# A nanobody against the catalytic subunit of molybdopterin synthase

A tyrosine sits on a loop just ahead of a helix in our target, the catalytic subunit of a bacterial molybdopterin synthase, and the starting nanobody gathers around its ring. All structures and binding outcomes here are computer predictions, not measurements.

Target: MIRITDREIDPSAVLEQVGALSDGAQILFLGTVRNHNEGRSVDGLRYEAYPEMAISVLEEIVAEARERFGGPRVAVVHRIGALDIGDVAVAVAVSAPHRGEAFDAARYVMEELKQRLPVWKEERYVGGEREWVAGKEPQP

Starting nanobody: QVQLQESGGGLVQAGGSLRLSCAASGNTSIINAMGWYRQAPGKEREFVAGIYGSLTEYADSVKGRFTISRDNAKNTVYLQMNSLKPEDTAVYYCAATDARRQRRYWGQGTQVTVSS

Folding the sequences together gives this model.
């Protein structure tokens, strides 16, 4: 299961998308919204994406992980839209016969999506200002 | 950092064509995806088209009429706009995405006006 969603991620539901009687290991990774960015206090953020393109990139990454690490089962969900501090922004669930493949696949998927996924964020700083992490932004 | 400069906007009659260009400069090796957005007066900015390697994505309202392409040697993305309609009238913005840093860069915009 690969999904881009504007709804709250349920980590248990993501983990339930993987697993088999022949698999002895499961990993769940959660990326969460932190309360600061580059030394400034943050009270929320907004993720945006090219949704169809992002799904295609995640499919490529998951296929690569399956090829490299003996066919692990993988589920990935990335949230978009407005998120509060502590919200889950990304969840990666992996199951495999043994823990080595499970860890390697989970790490591969996270490192590759961080470098390749066409998503971006806008932090909401304490004081009510909004700005895109980079580039020009609309002025209030 | 990355700078984006749009060109090719203008006035065209309905049914006509325009080709927009967006040249990227600066640290262009960090760019994964590029795309076009547009904003008509009094409306929200909306997605038009995106390109990432061989992958393309289009808004439903432009599918079949607009084509996005990229020349990596020139660090330039193009939007070929055919069969233009008055509702395509907007400022068109180029955008580039650095996925590793989760950053987006925007151009200044170029006006497209389609007269009936």
């Amino acid at each position: 299961m690969i999904r881009i969603t504007d709804r709250e991620i349920d980590p248990s539901a993501v983990l339930e998308q993987v697993g088999a009687l022949s698999d002895g290991a499961q990993i769940l990774f959660l990326g969460t919204v932190r309360n600061h960015n580059e030394g400034r206090s943050v009270d929320g953020l907004r993720y945006e994406a090219y949704p169809e393109m992002a799904i295609s990139v995640l499919e490529e990454i998951v296929a690569e992980a399956r090829e490299r690490f003996g066919g692990p089962r993988v589920a990935v969900v990335h949230r978009i839209g407005a998120l509060d501090i502590g919200d889950v922004a990304v969840a990666v669930a992996v199951s495999a016969p043994h823990r080595g493949e499970a860890f390697d696949a989970a790490r591969y998927v996270m490192e590759e999506l961080k470098q390749r996924l066409p998503v971006w964020k806008e932090e909401r700083y304490v004081g009510g200002e909004r700005e895109w992490v980079a580039g020009k932004e609309p002025q209030p | 950092q990355v700078q984006l400069q749009e060109s090719g906007g203008g006035l065209v009659q309905a049914g006509g064509s325009l080709r927009l260009s967006c040249a990227a400069s600066g640290n262009t090796s960090i760019i994964n995806a590029m795309g076009w957005y547009r904003q008509a007066p009094g409306k929200e900015r909306e997605f038009v088209a995106g390109i990432y390697g061989s992958l393309t994505e289009y808004a439903d309202s432009v599918k079949g009429r607009f084509t996005i392409s990229r020349d990596n040697a020139k660090n330039t993305v193009y939007l070929q706009m055919n069969s233009l309609k008055p509702e395509d009238t907007a400022v068109y913005y180029c955008a580039a995405t650095d996925a590793r840093r989760q950053r987006r860069y925007w151009g200044q915009g170029t006006q497209v006006t389609v007269s009936s």

Numbering is sequential along each chain, with no antibody scheme. That tyrosine is the target's Tyr50. The following helix carries Glu52 and Met53, and a second stretch, Gln115 to Lys121, runs from helix through loop to strand. Each mutant is compared with the template, the best design so far, and all replacements are in the nanobody.

## 1. Positions 33, 52 and 57

Alanine 33 goes to glutamate in CDR1, with tyrosine 52 to arginine and glutamate 57 to glycine in CDR2. Ala33 rests on the target's Tyr50, and Tyr52 meets its Met53, Val57, Arg116 and Pro118. Glu57 lies against the target's Tyr50 and hydrogen-bonds to the backbone of Glu52 and Met53.

Predicted affinity decreases sharply, and no reliable complex emerges. New charges on largely nonpolar surfaces and the lost hydrogen bonds could all contribute.

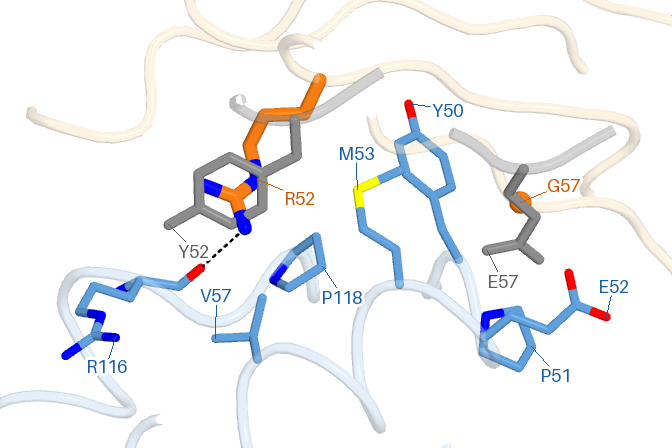
Tyrosine 52 to arginine and glutamate 57 to glycine near the target's Met53 and Arg116, with old side chains gray, new ones orange and target residues blue. Each close-up shows one of several predicted models, with close polar atoms joined by dashes; the text goes by what most predictions agree on, which may be fewer bonds.

## 2. Position 104

In CDR3, arginine 104 to valine replaces a residue that hydrogen-bonds to the target's Tyr50 and leans on its Trp120.

The replacement is predicted to be harmless but no better, so the template stays. Valine keeps only the Trp120 contact, and the nanobody's Tyr37 now reaches that ring too. Nonpolar contact apparently suffices here.

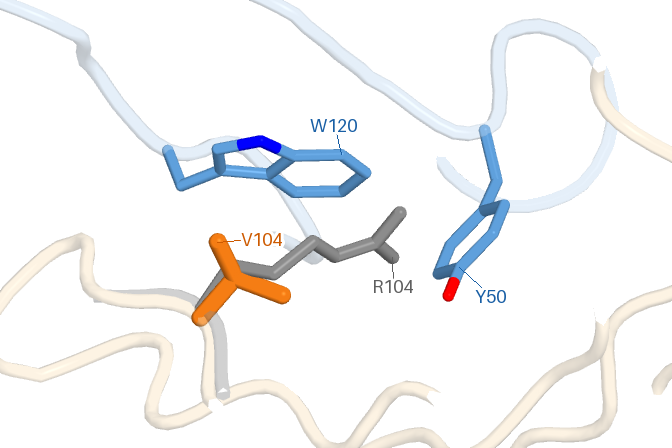
Arginine 104 to valine, with the target's Tyr50 and Trp120.

## 3. Position 34

Methionine 34 to valine alters a CDR1 residue that only grazes the target's Tyr50.

Predicted affinity increases, and this mutant becomes the template. Valine is just as peripheral, and the nanobody's Arg104 stops resting on Tyr50, so contacts do not explain the gain. This side chain usually points into the nanobody's core and may influence how the loop sits.

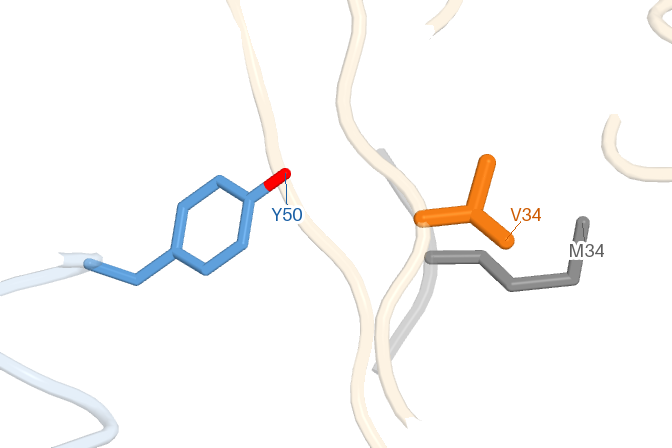
Methionine 34 to valine, with the target's Tyr50.

## 4. Positions 34, 52 and 57

This mutant returns valine 34 to methionine and takes tyrosine 52 to leucine and glutamate 57 to serine. Val34 skims the target's Tyr50, Tyr52 covers its Met53 and Pro118, and Glu57 holds the start of the helix.

The combination is predicted to be harmful, with an uncertain binding mode. It undoes the previous gain, and serine is probably too short for glutamate's hydrogen bonds, though the effects cannot be separated.

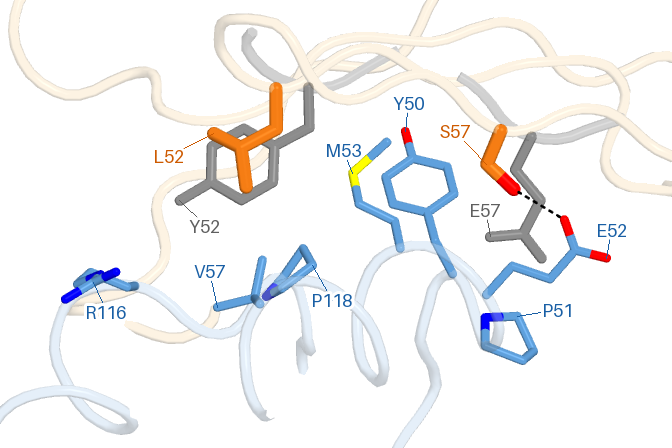
Glutamate 57 to serine and tyrosine 52 to leucine, with the target's Tyr50, Glu52, Met53 and Pro118.

## 5. Positions 56, 97 and 104

Threonine 56 goes to proline, threonine 97 to isoleucine and arginine 104 to asparagine. Thr56 in CDR2 brushes the target's Met53, while the two CDR3 residues lie against its Trp120.

Predicted affinity decreases steeply, leaving no trustworthy placement. Proline may distort CDR2, or the CDR3 pair may fit Trp120 poorly.

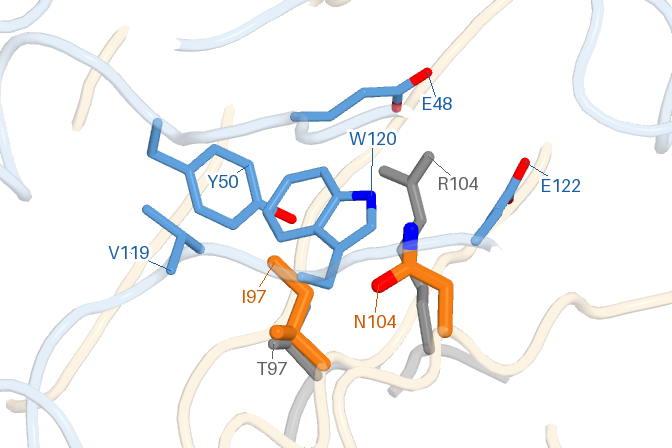
Arginine 104 to asparagine and threonine 97 to isoleucine near the target's Trp120, with the mutant overlaid on the template's pose.

## 6. Position 50

Glycine 50 to tryptophan changes a CDR2 residue in faint contact with the target's Tyr50 and Met53.

This is predicted to be very harmful, and the docking becomes unreliable. An indole ring probably takes up space that those target side chains need.

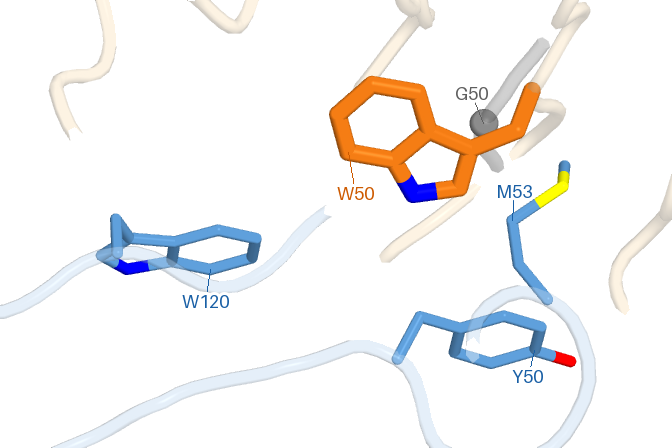
Glycine 50 to tryptophan, with the target's Tyr50, Met53 and Trp120.

## 7. Position 57

Glutamate 57 to lysine reverses a charge. The glutamate touches the target from Tyr50 to Met53 and bonds to its backbone, while sitting near the like charge of its Glu52.

Predicted affinity decreases greatly, with no well-defined complex. The first turn of a helix exposes backbone NH groups, which a carboxylate can cap and lysine cannot. That capping likely outweighs any repulsion from Glu52.

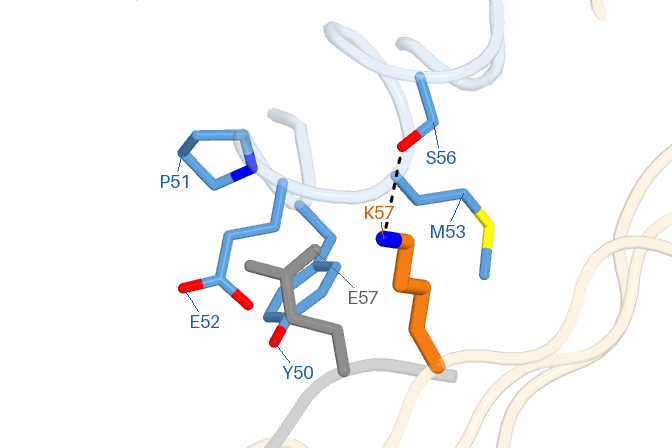
Glutamate 57 to lysine, with the target's Tyr50, Pro51, Glu52 and Met53.

## 8. Position 57

Glutamate 57 to leucine puts an uncharged side chain of similar size at the same spot, against the target's Tyr50 to Met53.

The replacement is predicted to be strongly harmful, and the nanobody finds no dependable position. Leucine offers bulk but accepts no hydrogen bonds, which supports the capping explanation.

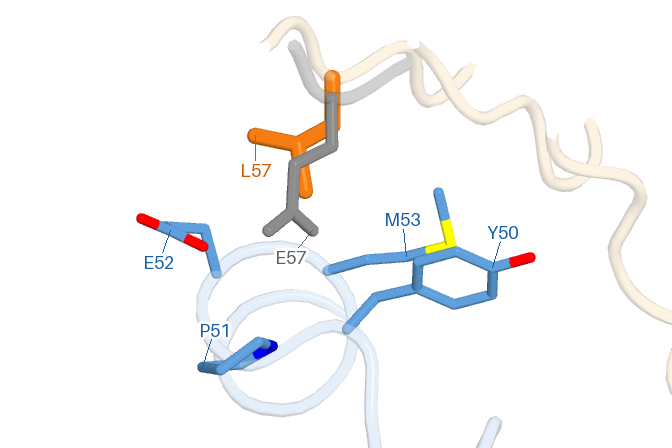
Leucine in place of glutamate 57, beside the target's Tyr50 to Met53.

## 9. Positions 28, 52 and 103

Here we have threonine 28 to valine, tyrosine 52 to leucine and arginine 103 to lysine. Thr28 in CDR1 has no lasting target contact, and Arg103 in CDR3 skims the target's Trp120. Tyr52 spans its Met53, Val57 and Pro118 and bonds to the Arg116 backbone.

Together they are predicted to be helpful, and all three enter the template. Leu52 keeps Met53 and Pro118, nonpolar partners that suit it, while the nanobody's Asn32 takes over hydrogen bonding to the Arg116 backbone. Val28 stays clear, and Lys103 only grazes the target's Glu38 and Trp120. No single replacement can claim the gain, but leucine is evidently acceptable at 52.

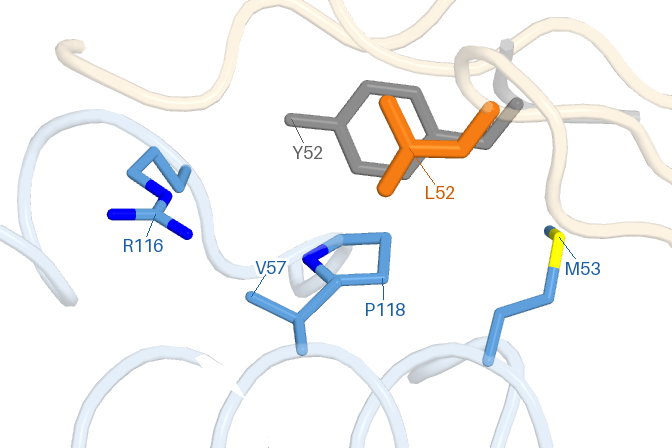
Tyrosine 52 to leucine, with the target's Met53, Val57, Arg116 and Pro118.

## 10. Positions 50, 56 and 102

Glycine 50 goes to leucine, threonine 56 to isoleucine and glutamine 102 to threonine. The first two lightly touch the target's Met53. Gln102 in CDR3 runs along its Val119 to Lys121, pairing backbone to backbone with Lys121.

Predicted affinity decreases heavily, and the complex is unresolved. Crowding at 50 would agree with the tryptophan mutant, but either other replacement may also hurt.

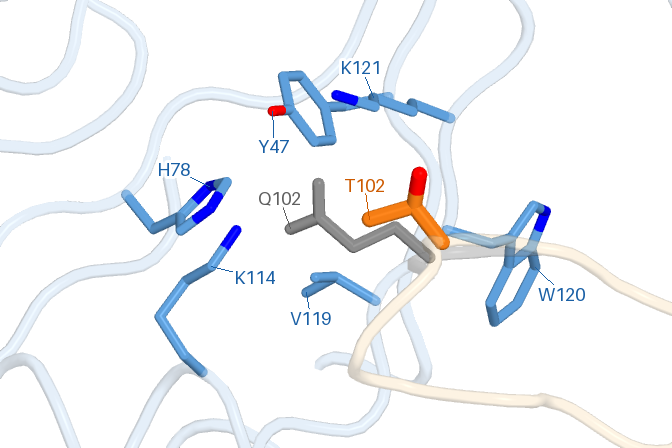
Glutamine 102 to threonine near the target's Val119, Trp120 and Lys121, with the mutant overlaid on the template's pose.

## 11. Position 32

Asparagine 32 to glutamine lengthens the CDR1 side chain that hydrogen-bonds to the target's Arg116 backbone.

Predicted affinity decreases. The bond survives, so contacts alone do not explain the loss. The longer, more flexible side chain may cost more to hold in place.

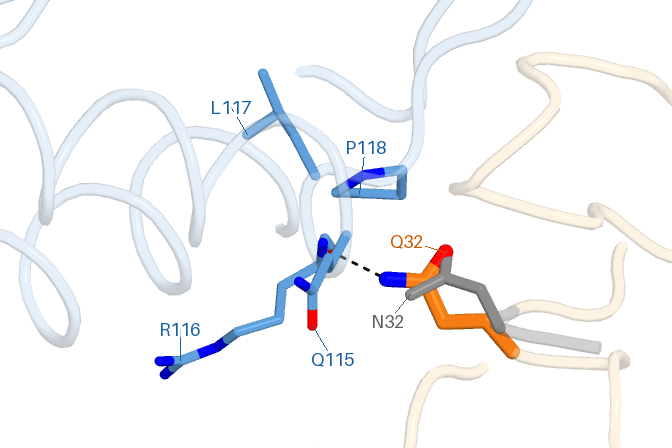
Asparagine 32 to glutamine, with the target's Gln115 to Pro118.

## 12. Position 33

Alanine 33 to glycine removes the methyl group resting on the target's Tyr50.

The replacement is predicted to be severely harmful, with no convincing bound arrangement. Glycine probably leaves a gap beside the ring and may loosen CDR1.

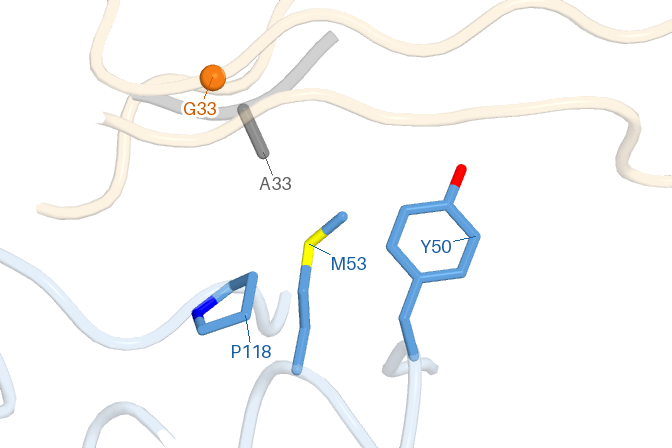
Alanine 33 to glycine, with the target's Tyr50, Met53 and Pro118.

## 13. Position 56

Threonine 56 to leucine alters a residue with only glancing contact to the target's Met53.

Predicted affinity decreases markedly, and the nanobody cannot be reliably placed. So slight a contact hardly accounts for this. Threonine may help shape CDR2 between its neighbours Leu55 and Glu57, which both meet the target's helix.

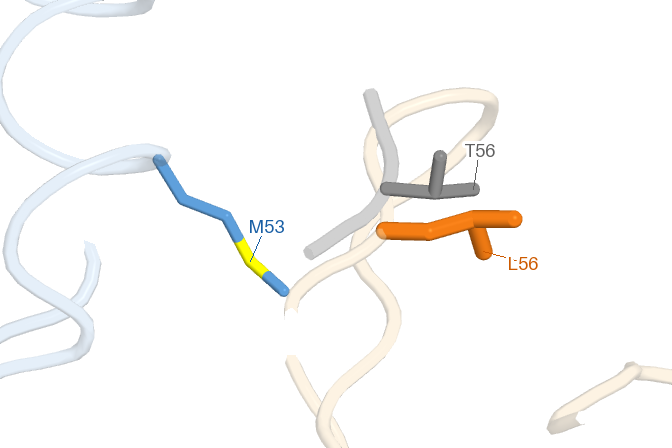
Threonine 56 to leucine, with the target's Met53.

## 14. Positions 35, 99 and 101

This mutant takes glycine 35 to aspartate, alanine 99 to valine and arginine 101 to phenylalanine. The Gly35 backbone hydrogen-bonds to the target's Tyr50. In CDR3, Ala99 skirts the target's Lys114 to Leu117, and Arg101 has no consistent partner.

The set is predicted to be very harmful, leaving the binding mode in doubt. Aspartate crowding Tyr50 is a plausible cause, though it is not tested alone.

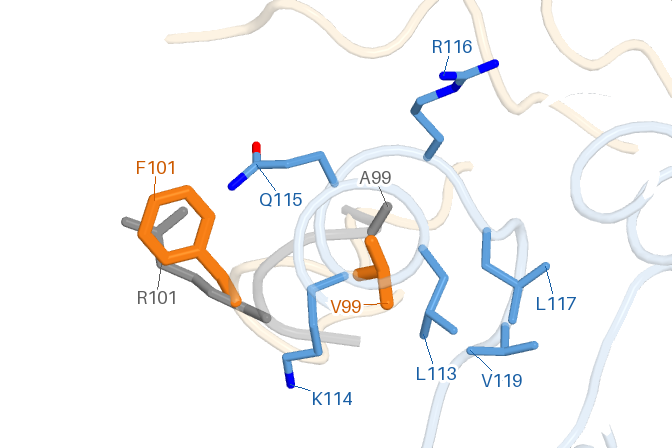
Alanine 99 to valine and arginine 101 to phenylalanine near the target's Lys114 to Leu117, with the mutant overlaid on the template's pose.

## 15. Positions 57, 97 and 100

Glutamate 57 goes to tryptophan, threonine 97 to valine and arginine 100 to asparagine. Glu57 bonds to the start of the target's helix, Thr97 brushes its Tyr50, Val119 and Trp120, and Arg100 in CDR3 lies on its Gln115.

Predicted affinity decreases sharply, without a credible complex. Losing the glutamate could be enough, judging from the single replacements there, so we learn little about the other two.

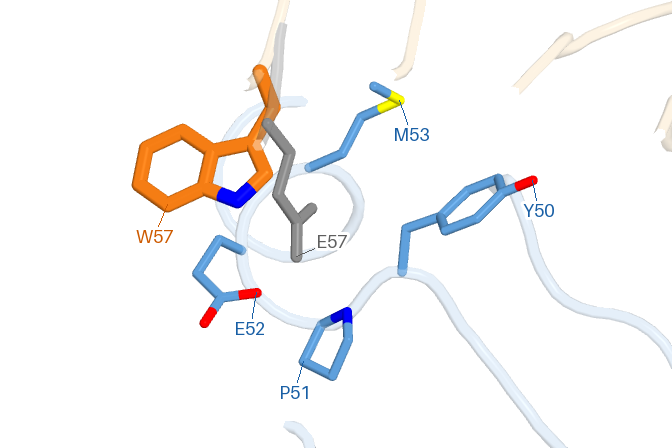
Glutamate 57 to tryptophan, with the target's Tyr50 to Met53.

## 16. Position 34

Valine 34 to isoleucine adds one carbon to a residue at the fringe of the target's Tyr50.

The replacement is predicted to be neutral, and valine stays. Isoleucine is equally peripheral, although the nanobody's Lys103 now meets the target's Val133 and its Arg104 hydrogen-bonds to Tyr50. Either branched side chain seems to fit.

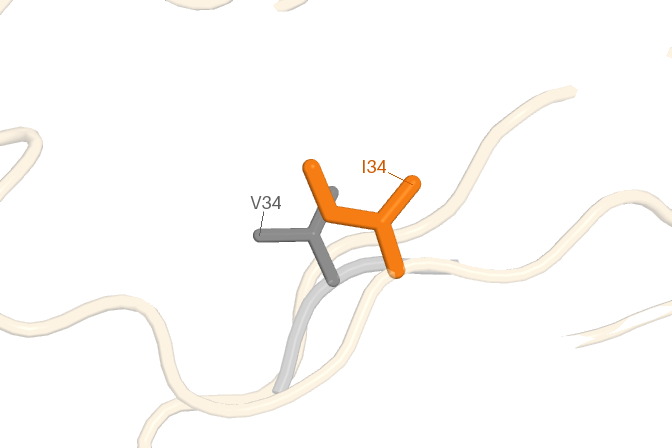
Valine 34 to isoleucine, with no target residue near enough to draw.

## 17. Position 97

Threonine 97 to leucine changes a small polar CDR3 residue that lightly touches the target's Tyr50, Val119 and Trp120.

Predicted affinity increases substantially, making this the template. Leucine settles against the target's Pro118, Val119 and Trp120, probably filling a nonpolar patch that threonine leaves underused. The gain comes despite lost contacts between the nanobody's Tyr93 and the target's Pro138, and between its Gln102 and Val119. Isoleucine and valine appear here only alongside other replacements, so their own merit is unknown.

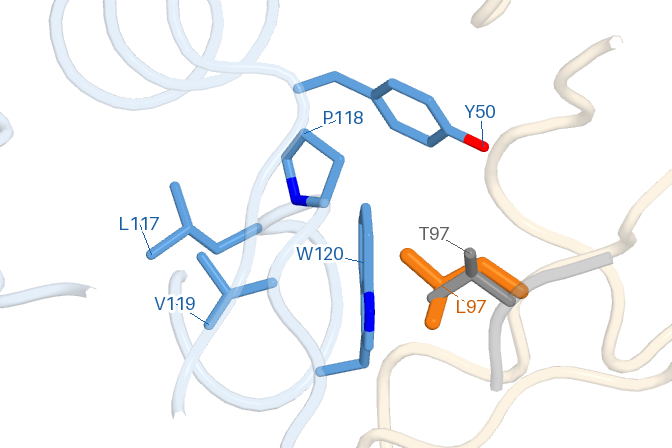
Threonine 97 to leucine, with the target's Tyr50, Pro118, Val119 and Trp120.

## The resulting design

Mutant 17 is the best overall, with a confidently modelled interface and far higher predicted affinity than the start. It carries Val28, Val34, Leu52, Leu97 and Lys103.

Final nanobody: QVQLQESGGGLVQAGGSLRLSCAASGNVSIINAVGWYRQAPGKEREFVAGILGSLTEYADSVKGRFTISRDNAKNTVYLQMNSLKPEDTAVYYCAALDARRQKRYWGQGTQVTVSS

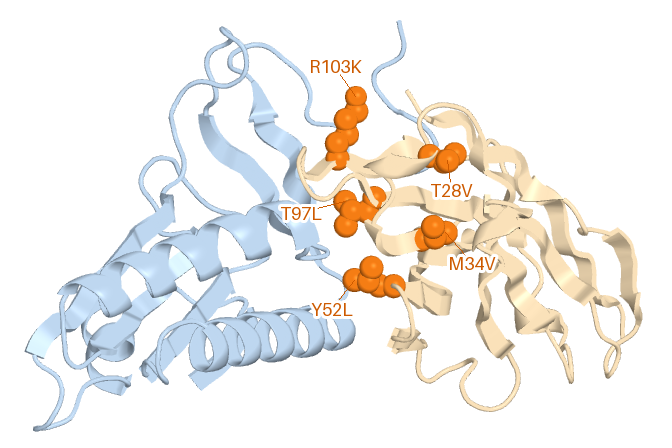
The whole complex, with the target pale blue, the nanobody pale orange and side chains that differ from the start as orange spheres.

## What the target wants

The predictions favor a close fit around the target's Tyr50, made by the nanobody's Ala33, the Gly35 backbone and framework residues Tyr37 and Phe47, with Gly50 leaving room. They favor nonpolar cover nearby: Leu97 on the target's Pro118 to Trp120, the clearest single gain, along with Leu52 on its Met53 and Pro118 and Leu55 on its Met53 and Ser56. Valine or isoleucine suits nanobody position 34.

The favored polar anchors grip the target's backbone: the nanobody's Glu57 at Glu52 and Met53, its Asn32 at Arg116, and its Gln102 main chain at Lys121. Its Arg104 ends up on the target's Trp120 and salt-bridged to Glu48, although valine is tolerated there in the starting design.

In the nanobody, the predictions argue against bulk at 50, glycine at 33, glutamine at 32 and replacing Thr56. They also argue against giving up Glu57, even though it sits beside a like charge.